Q: A loop arginine stands out among the tyrosines and phenylalanines of this site on a heavy metal-binding domain-containing protein. The target sequence is: MILTTTNNIENFKIVDYLGIVTGTAYDSSYTSNGTRMSFKDMFSMSKYYEKYTLGLESIKEKAFQNLKDNATKLGANAVVGIQLDVEPLANSSTLLVSITGTAVKVA

The binder is a nanobody, numbered sequentially along its chain, as is the target. It starts as: QVQLVESGGGLVQAGGSLRLSCAASGSISSNAIKGWYRQAPGKERELVAAINSDGDTKYADSVKGRFTISRDNAKNTVYLQMNSLKPEDTAVYYCNFRGVRIRRGRPIPEDYWGKGTPVTVSS

Predicted structure:
């Protein structure tokens, strides 16, 4: 499965437009690789930031996998025009990643 | 651009109570950890209490059972209820808000401190 932010893939032609596809995932921003941060980690701004960013990358990986799974269900071999959004939800530690693209078949 | 304003400090007799408030002016990240620190003359600043966005709390051993941290998310405010005060609680109390803001998909660290509110506990 080819994933790209561009509308086209060099040396390939879009032969079918199969629809809009999304991939979403969420987790606590206090969690990194399934492990919750200690309060001590949160009192070091550098350690907190490091673990936060590792957790965000993990959520992105899940969201991309969900996007690929949904595109596969449509019979796609590529997703073009990908856009990614990161949203911290109000009054919680929840961090949401949403990815949108166009599922296509290329040849 | 975010300012923290502490209030509720002052002079109190041993065994008394005070309630500290800290209000943020401006937008605060949703994952902000809010805390109270204190610094007595000639000593290092130490954590007193903290509360995270999920409502989990942490206290210094010296204040457990006497102090209670709480929050009002709608007002961007954190509170410290200080009961059974002792002379050794005498310090300047500082509030701290820290978190990570997402801006254009990028995580941006934020760390804000208040100016402090003095608390004096007389024997």
């Amino acid at each position: 499965m080819i994933l790209t932010t561009t509308n086209n893939i060099e040396n390939f032609k879009i032969v079918d437009y199969l629809g809009i596809v999304t991939g979403t995932a969420y987790d606590s921003s206090y969690t990194s690789n399934g492990t919750r941060m200690s309060f001590k980690d949160m009192f070091s701004m550098s350690k907190y930031y490091e673990k936060y960013t590792l957790g965000l990358e993990s959520i992105k990986e899940k969201a991309f996998q969900n996007l690929k799974d949904n595109a596969t269900k449509l019979g796609a071999n590529a997703v073009v025009g990908i856009q990614l959004d990161v949203e911290p939800l109000a009054n919680s530690s929840t961090l949401l990643v949403s990815i949108t693209g166009t599922a296509v078949k290329v040849a | 651009q975010v300012q923290l304003v502490e209030s509720g400090g002052g002079l109190v007799q041993a065994g008394g109570s005070l309630r500290l408030s800290c209000a943020a002016s401006g937008s605060i990240s949703s994952n902000a950890i809010k805390g109270w620190y204190r610094q007595a003359p000639g000593k290092e600043r130490e954590l007193v209490a903290a509360i995270n966005s999920d409502g989990d709390t942490k206290y210094a051993d010296s204040v457990k059972g006497r102090f209670t941290i709480s929050r009002d998310n709608a007002k961007n405010t954190v509170y410290l209820q200080m009961n059974s005060l002792k002379p050794e609680d005498t310090a300047v109390y500082y509030c701290n808000f820290r978190g990570v803001r997402i801006r254009r998909g990028r995580p941006i660290p934020e760390d804000y401190w208040g100016k402090g509110t003095p608390v004096t506990v007389s024997s």

How do they meet?

A: The binder's CDR2 faces that arginine, target Arg36, along with target Tyr30 and Phe39. CDR1 reaches the target loop around Ala90, and CDR3 lies along the target helix bearing Tyr49 and Tyr52. All structures and binding outcomes here are computed predictions, not measurements.

Q: What happens when the binder takes p.Ser30Arg, p.Lys58Asp and p.Val100Pro?

A: Predicted affinity decreases sharply, so the starting design remains the current lead. In CDR1, Arg30 loses serine's hydrogen bond to the target's Leu89 backbone. In CDR3, Pro100 trades target Tyr49 for Tyr48, while Asp58 in CDR2 still touches target Phe39. No single change can be blamed.

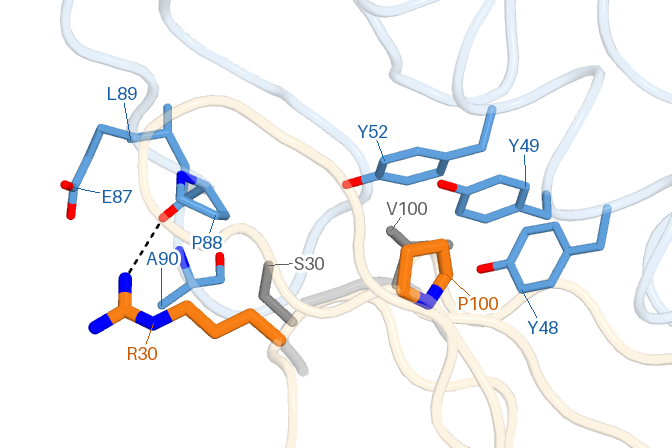
Changes p.Ser30Arg and p.Val100Pro, with old side chains gray, new ones orange, and target residues including Tyr49 and Leu89 blue. In every panel, a dashed line is a polar contact in that particular model; the text goes by what most predictions agree on, which may be fewer bonds.

Q: And p.Ser30Arg and p.Val100Pro with p.Ile102Pro?

A: Predicted affinity falls steeply, and no reliable pose emerges. Binder Val100 and Ile102 normally cover target Tyr49, Tyr52, Val86 and Pro88. Two prolines may constrain CDR3 into a shape that misses this nonpolar surface.

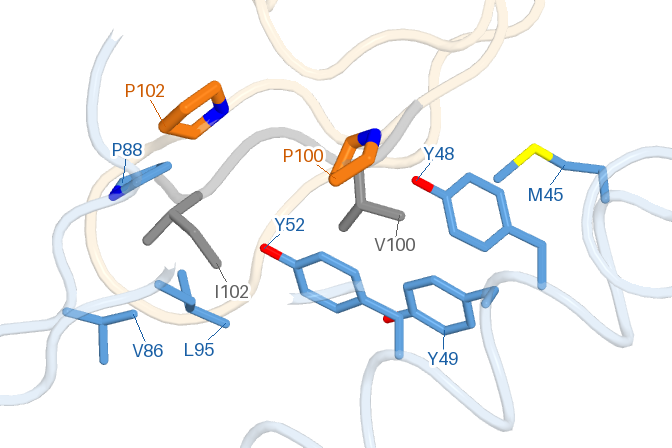
Changes p.Ile102Pro and p.Val100Pro, overlaid on the earlier pose near target Tyr52, Val86 and Pro88.

Q: What about p.Ala32Ser with p.Thr57Met?

A: Predicted affinity increases, and this variant becomes the current lead. The contacts do not readily explain it: Ser32 in CDR1 has no steady partner, and Met57 in CDR2 only grazes target Phe39, as threonine does. Nearby, binder Asn31 gives up its bond to target Tyr30 and now bonds to the target backbone at Leu89, Asn91 and Ser92.

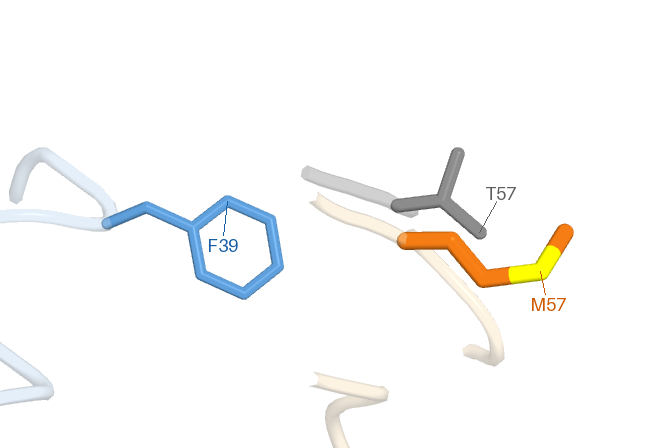
Change p.Thr57Met beside target Phe39.

Q: How do p.Asn31Val, p.Asp56Phe and p.Arg98Asn fare on that background?

A: They bring a large decrease in predicted affinity, with the binder's placement uncertain. Valine lacks Asn31's bonding amide, and phenylalanine cannot keep Asp56's salt bridge to target Arg36. Asparagine is probably too short to replace CDR3's Arg98, which bonds to the target backbone at Met42 and Phe43.

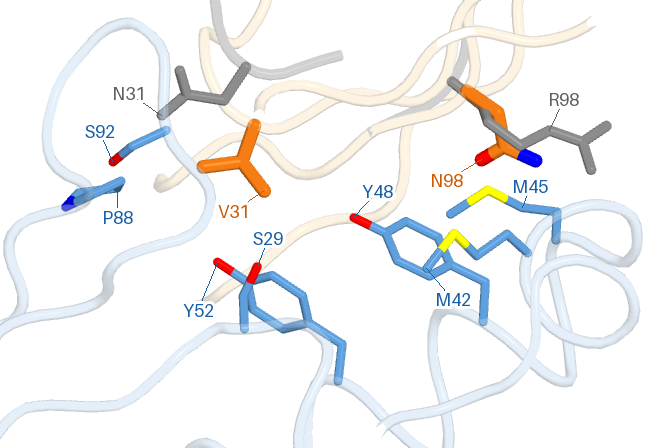
Changes p.Asn31Val and p.Arg98Asn, overlaid on the earlier pose near target Met42 and Ser92.

Q: What comes of p.Asp54Trp, p.Pro107Arg and p.Pro109Ala?

A: Predicted affinity drops heavily, leaving no trustworthy pose. In the current lead, binder Asp54 pairs with target Arg36 and bonds to target Ser93, while both CDR3 prolines rest against target Tyr49. The variant plausibly disturbs both patches.

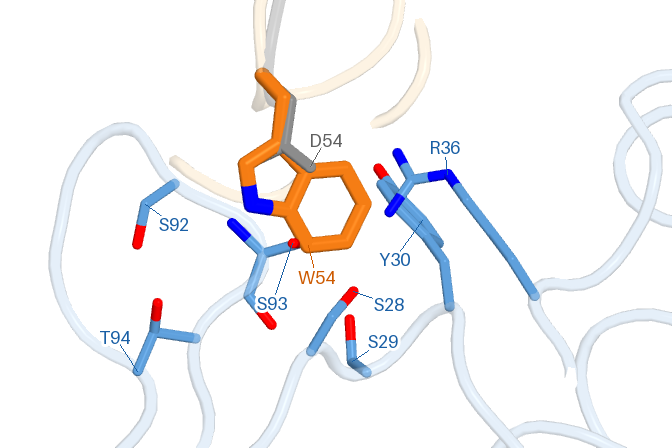
Change p.Asp54Trp, overlaid on the earlier pose near target Tyr30, Arg36 and Ser93.

Q: And p.Asp56Ser with p.Lys58Glu?

A: Predicted affinity decreases greatly. Binder Ser56 keeps a hydrogen bond to target Arg36 but loses the salt bridge and the contact with target Phe39. Binder Glu58 touches target Phe39 and Met42 in place of Phe39 and Phe43. The lost charge pair may matter, as the new acid does not replace it.

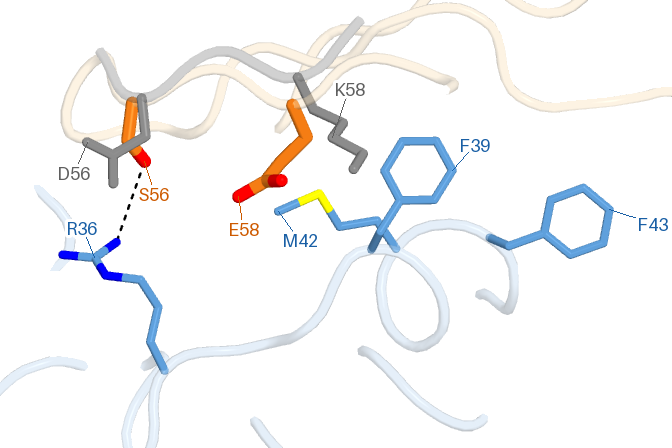
Changes p.Lys58Glu and p.Asp56Ser with target Arg36, Phe39, Met42 and Phe43.

Q: What do p.Asn52Phe and p.Asp111Ile do?

A: They lower predicted affinity substantially, and the complex cannot be modelled reliably. Binder Asn52 fits against target Tyr30 and Phe39, where a phenyl ring may be too bulky. The change at CDR3's Asp111, which touches target Met45, could also contribute.

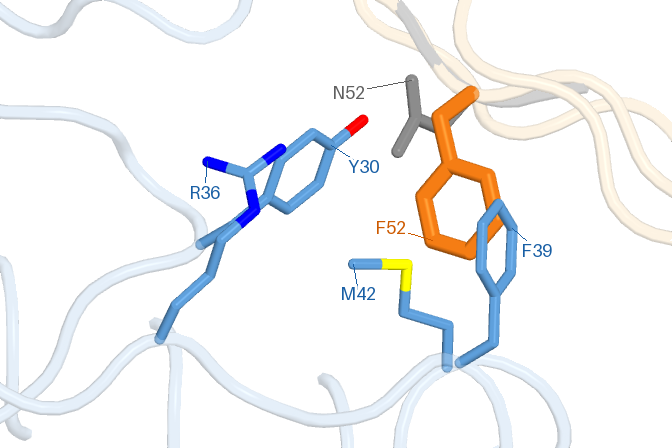
Change p.Asn52Phe, overlaid on the earlier pose near target Tyr30 and Phe39.

Q: How about p.Lys58Leu with p.Ile108Leu?

A: The decrease in predicted affinity is large. Local contacts do not explain it, since binder Leu58 still meets target Phe39 and Phe43, and position 108 still only brushes target Tyr49. Elsewhere, binder Ser53, Asn73 and Arg98 lose hydrogen bonds, suggesting a wider shift in fit.

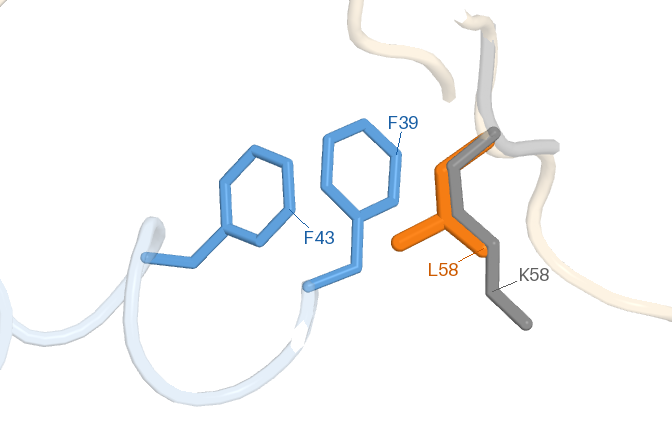
Change p.Lys58Leu beside target Phe39 and Phe43.

Q: What follows from p.Asn31Gln, p.Val100Lys and p.Ile102Pro?

A: Predicted affinity falls far, with no dependable pose. Binder Val100 sits among target Tyr48, Tyr49 and Tyr52, which may suit a compact nonpolar group better than a long charged one. The other changes also put CDR1's backbone bonds and the contact with target Val86 and Pro88 at risk.

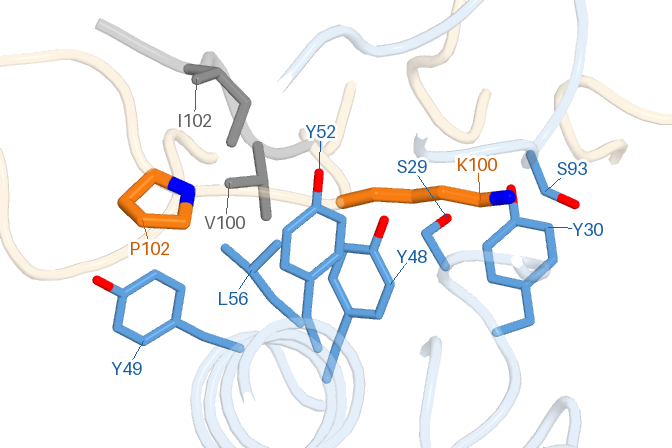
Changes p.Val100Lys and p.Ile102Pro, overlaid on the earlier pose near target Tyr48, Tyr49 and Tyr52.

Q: Suppose CDR2 takes p.Ser53Asp, p.Asp54Tyr and p.Asp56Leu?

A: Predicted affinity decreases sharply, and the new contacts are uncertain. Both acids that pair with target Arg36 disappear, along with the binder's Ser53 hydroxyl beside target Tyr30 and Ser92. An aspartate at 53 apparently cannot compensate.

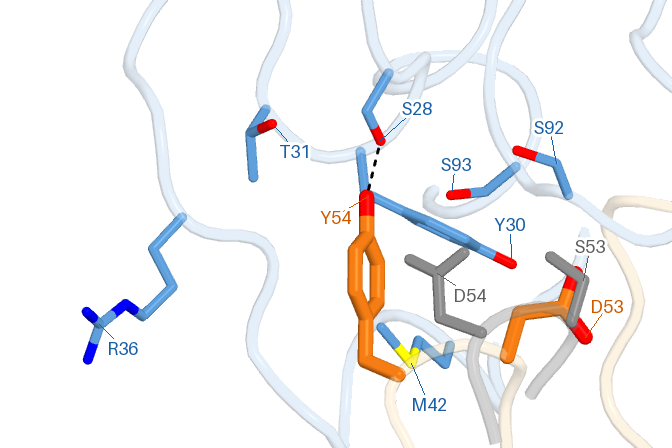
Changes p.Asp54Tyr and p.Ser53Asp with target Tyr30, Arg36 and Ser93.

Q: What about p.Asp54Glu, p.Arg98Lys and p.Ile108Ser?

A: Predicted affinity drops steeply, although every charge is preserved. Binder Glu54 retains the salt bridge to target Arg36, and position 108 stays peripheral. However, binder Lys98 loses arginine's bonds to the target's Met42 and Phe43 backbone, and binder Ser53 loses target Ser92. Side-chain length and bonding geometry seem to matter beyond charge.

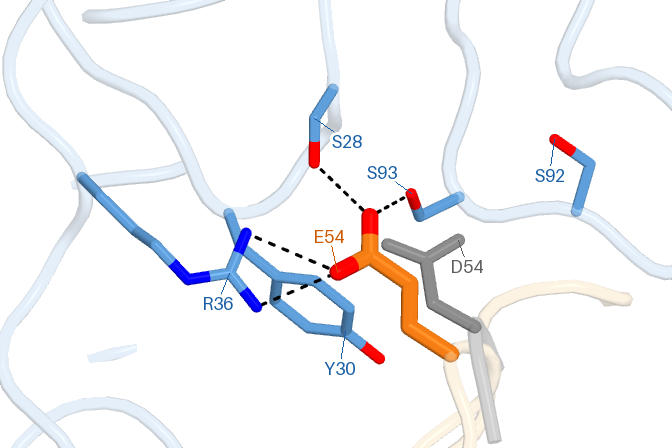
Change p.Asp54Glu with target Ser28, Tyr30, Arg36 and Ser93.

Q: And p.Asn31Gln, p.Ser53Arg and p.Asp54Pro?

A: There is a large decrease in predicted affinity, without a credible pose. All three original residues hydrogen-bond to the target loop spanning Leu89 to Ser93. Longer side chains and a proline probably fit poorly there, and an acid facing target Arg36 is also gone.

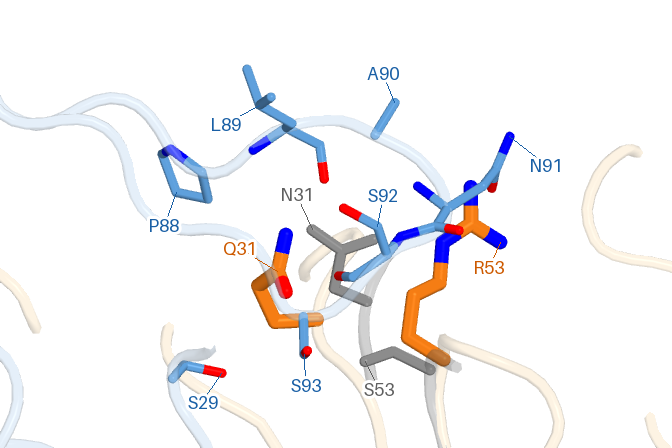
Changes p.Asn31Gln and p.Ser53Arg, overlaid on the earlier pose near target Leu89 through Ser93.

Q: How does the variant with p.Ser30Val and p.Asn31Leu compare?

A: Its predicted affinity is far lower, and its placement is unresolved. Binder Ser30 hardly meets the target in the current lead, so Asn31 is the likelier loss. Leucine is similar in size, but its side chain cannot hydrogen-bond to the target backbone.

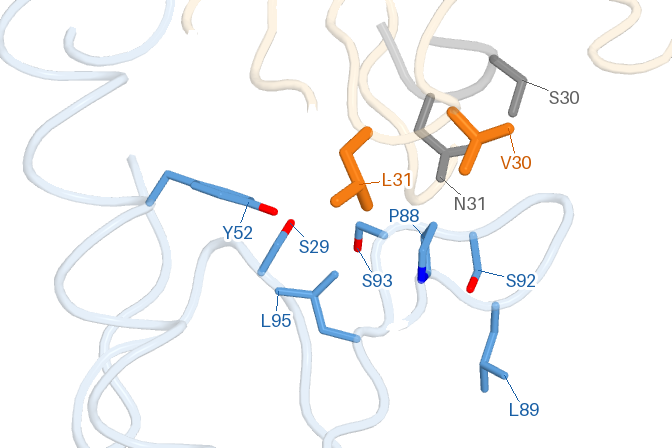
Changes p.Asn31Leu and p.Ser30Val with target Pro88, Leu89 and Ser92.

Q: What happens with p.Asp54Asn and p.Pro107Arg?

A: Predicted affinity decreases greatly, and no pose is convincing. Asparagine keeps Asp54's shape but lacks the charge for target Arg36. Binder Pro107 lies against target Tyr49, Tyr52, Thr53 and Leu56, a helix face that may favor its compact ring over arginine.

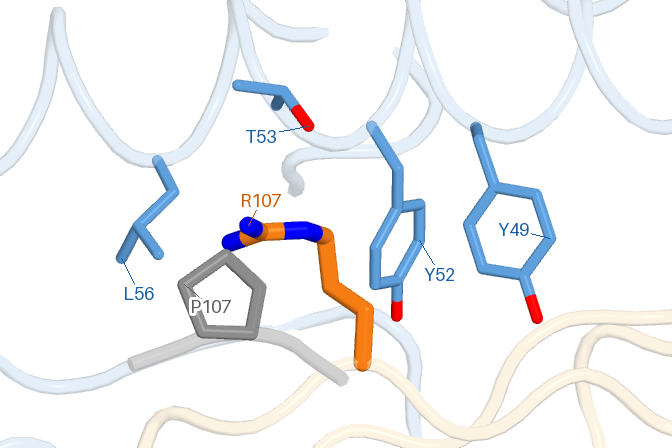
Change p.Pro107Arg with target Tyr49, Tyr52, Thr53 and Leu56.

Q: And p.Asn52Thr, p.Met57Arg and p.Lys58Tyr?

A: Predicted affinity increases, and all three CDR2 changes enter the current lead. Binder Thr52 keeps target Tyr30 and Phe39 and adds Met42. Binder Tyr58 rests on target Phe39 without lysine's Phe43 contact, while Arg57 hardly engages. Threonine's methyl and tyrosine's ring may suit this nonpolar patch, offsetting lost bonds to the target's Ser93 backbone, but their effects are not separated.

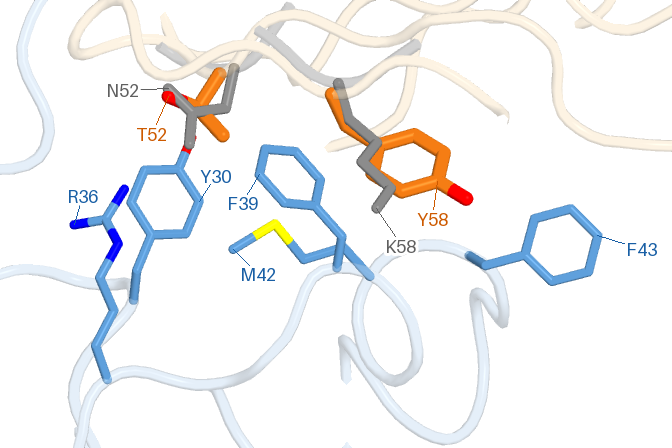
Changes p.Asn52Thr and p.Lys58Tyr with target Tyr30, Phe39 and Met42.

Q: From there, what do p.Asn31Ser, p.Thr52Pro and p.Arg98Ser do?

A: They decrease predicted affinity sharply. Binder Ser31 bonds to target Tyr30 and Tyr48 instead of Leu89 and Asn91, and binder Pro52 loses target Phe39. Ser98 gives up arginine's bonds to the target backbone. The salt bridge from binder Asp56 to target Arg36 also disappears, so several losses probably combine.

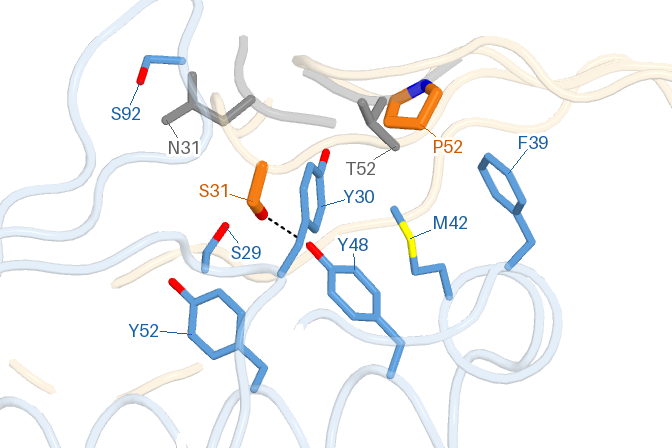
Changes p.Asn31Ser and p.Thr52Pro with target Tyr30, Phe39 and Tyr48.

Q: What about p.Asn31Ser with p.Arg57Gln and p.Val100Ala?

A: Predicted affinity decreases, though less severely. Binder Ser31 again loses the bonds to target Leu89 and Asn91, and position 57 stays marginal. The smaller Ala100 keeps target Tyr52 but loses Tyr48 and Tyr49. New bonds from binder Ser30 to target Leu89 and binder Gly105 to target Lys60 apparently fall short of compensating.

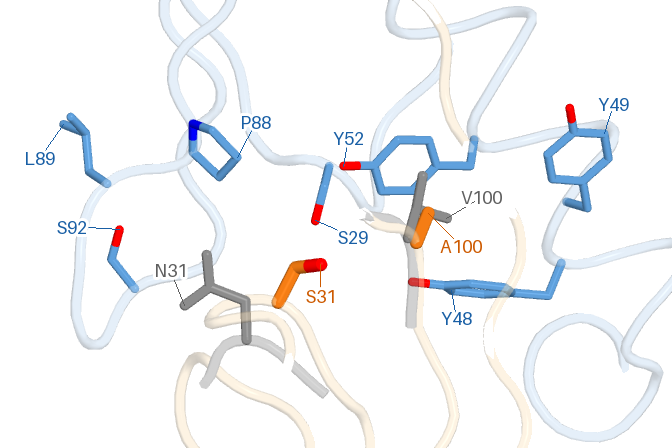
Changes p.Asn31Ser and p.Val100Ala with target Tyr48, Tyr49, Tyr52 and Leu89.

Q: How do p.Asp54Tyr and p.Pro107Val fare?

A: Predicted affinity falls heavily, with no reliable pose. Tyrosine removes binder Asp54's charge beside target Arg36 and adds bulk. Valine is nonpolar but lacks Pro107's ring, which may position the binder backbone for its bond to target Tyr49.

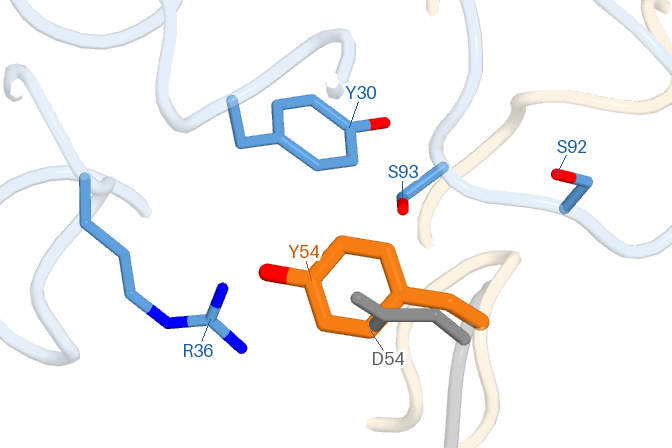
Change p.Asp54Tyr with target Tyr30, Arg36, Ser92 and Ser93.

Q: Which design comes out best overall?

A: The one carrying p.Ala32Ser, p.Asn52Thr, p.Thr57Arg and p.Lys58Tyr, with a large increase in predicted affinity over the start. Its sequence is: QVQLVESGGGLVQAGGSLRLSCAASGSISSNSIKGWYRQAPGKERELVAAITSDGDRYYADSVKGRFTISRDNAKNTVYLQMNSLKPEDTAVYYCNFRGVRIRRGRPIPEDYWGKGTPVTVSS

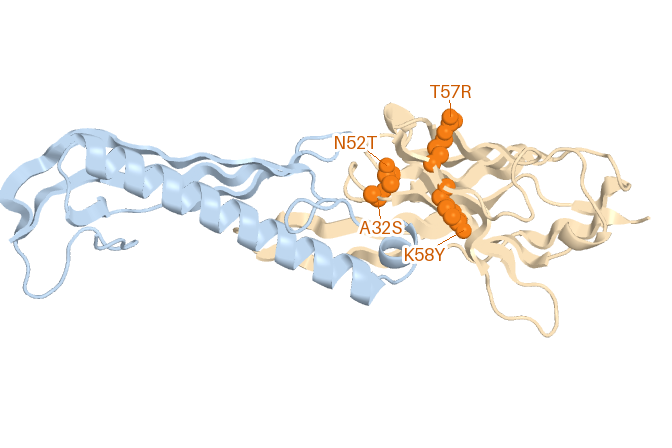
The whole final complex, with the target pale blue, the binder pale orange and side chains that differ from the start as orange spheres.

Q: What does this target want from a binder?

A: The predictions favor aspartates at binder positions 54 and 56 to pair with target Arg36, and a small hydroxyl at 53 beside target Tyr30. They also favor side chains that bond to the target's backbone: binder Asn31 for target Leu89 and Asn91, and binder Arg98 for target Met42 and Phe43.

For packing, they favor binder Thr52 and Tyr58 around target Phe39, with compact nonpolar Val100, Ile102, Pro107 and Pro109 in CDR3 covering the target's tyrosine-rich helix and neighboring strand.

Because the changes come in groups, these preferences are inferences. The predictions argue against removing the acids, crowding binder positions 52 to 54, or putting charges or new prolines into CDR3's nonpolar contacts. Even swaps that preserve charge deserve caution where a side chain's length and shape set its hydrogen bonds.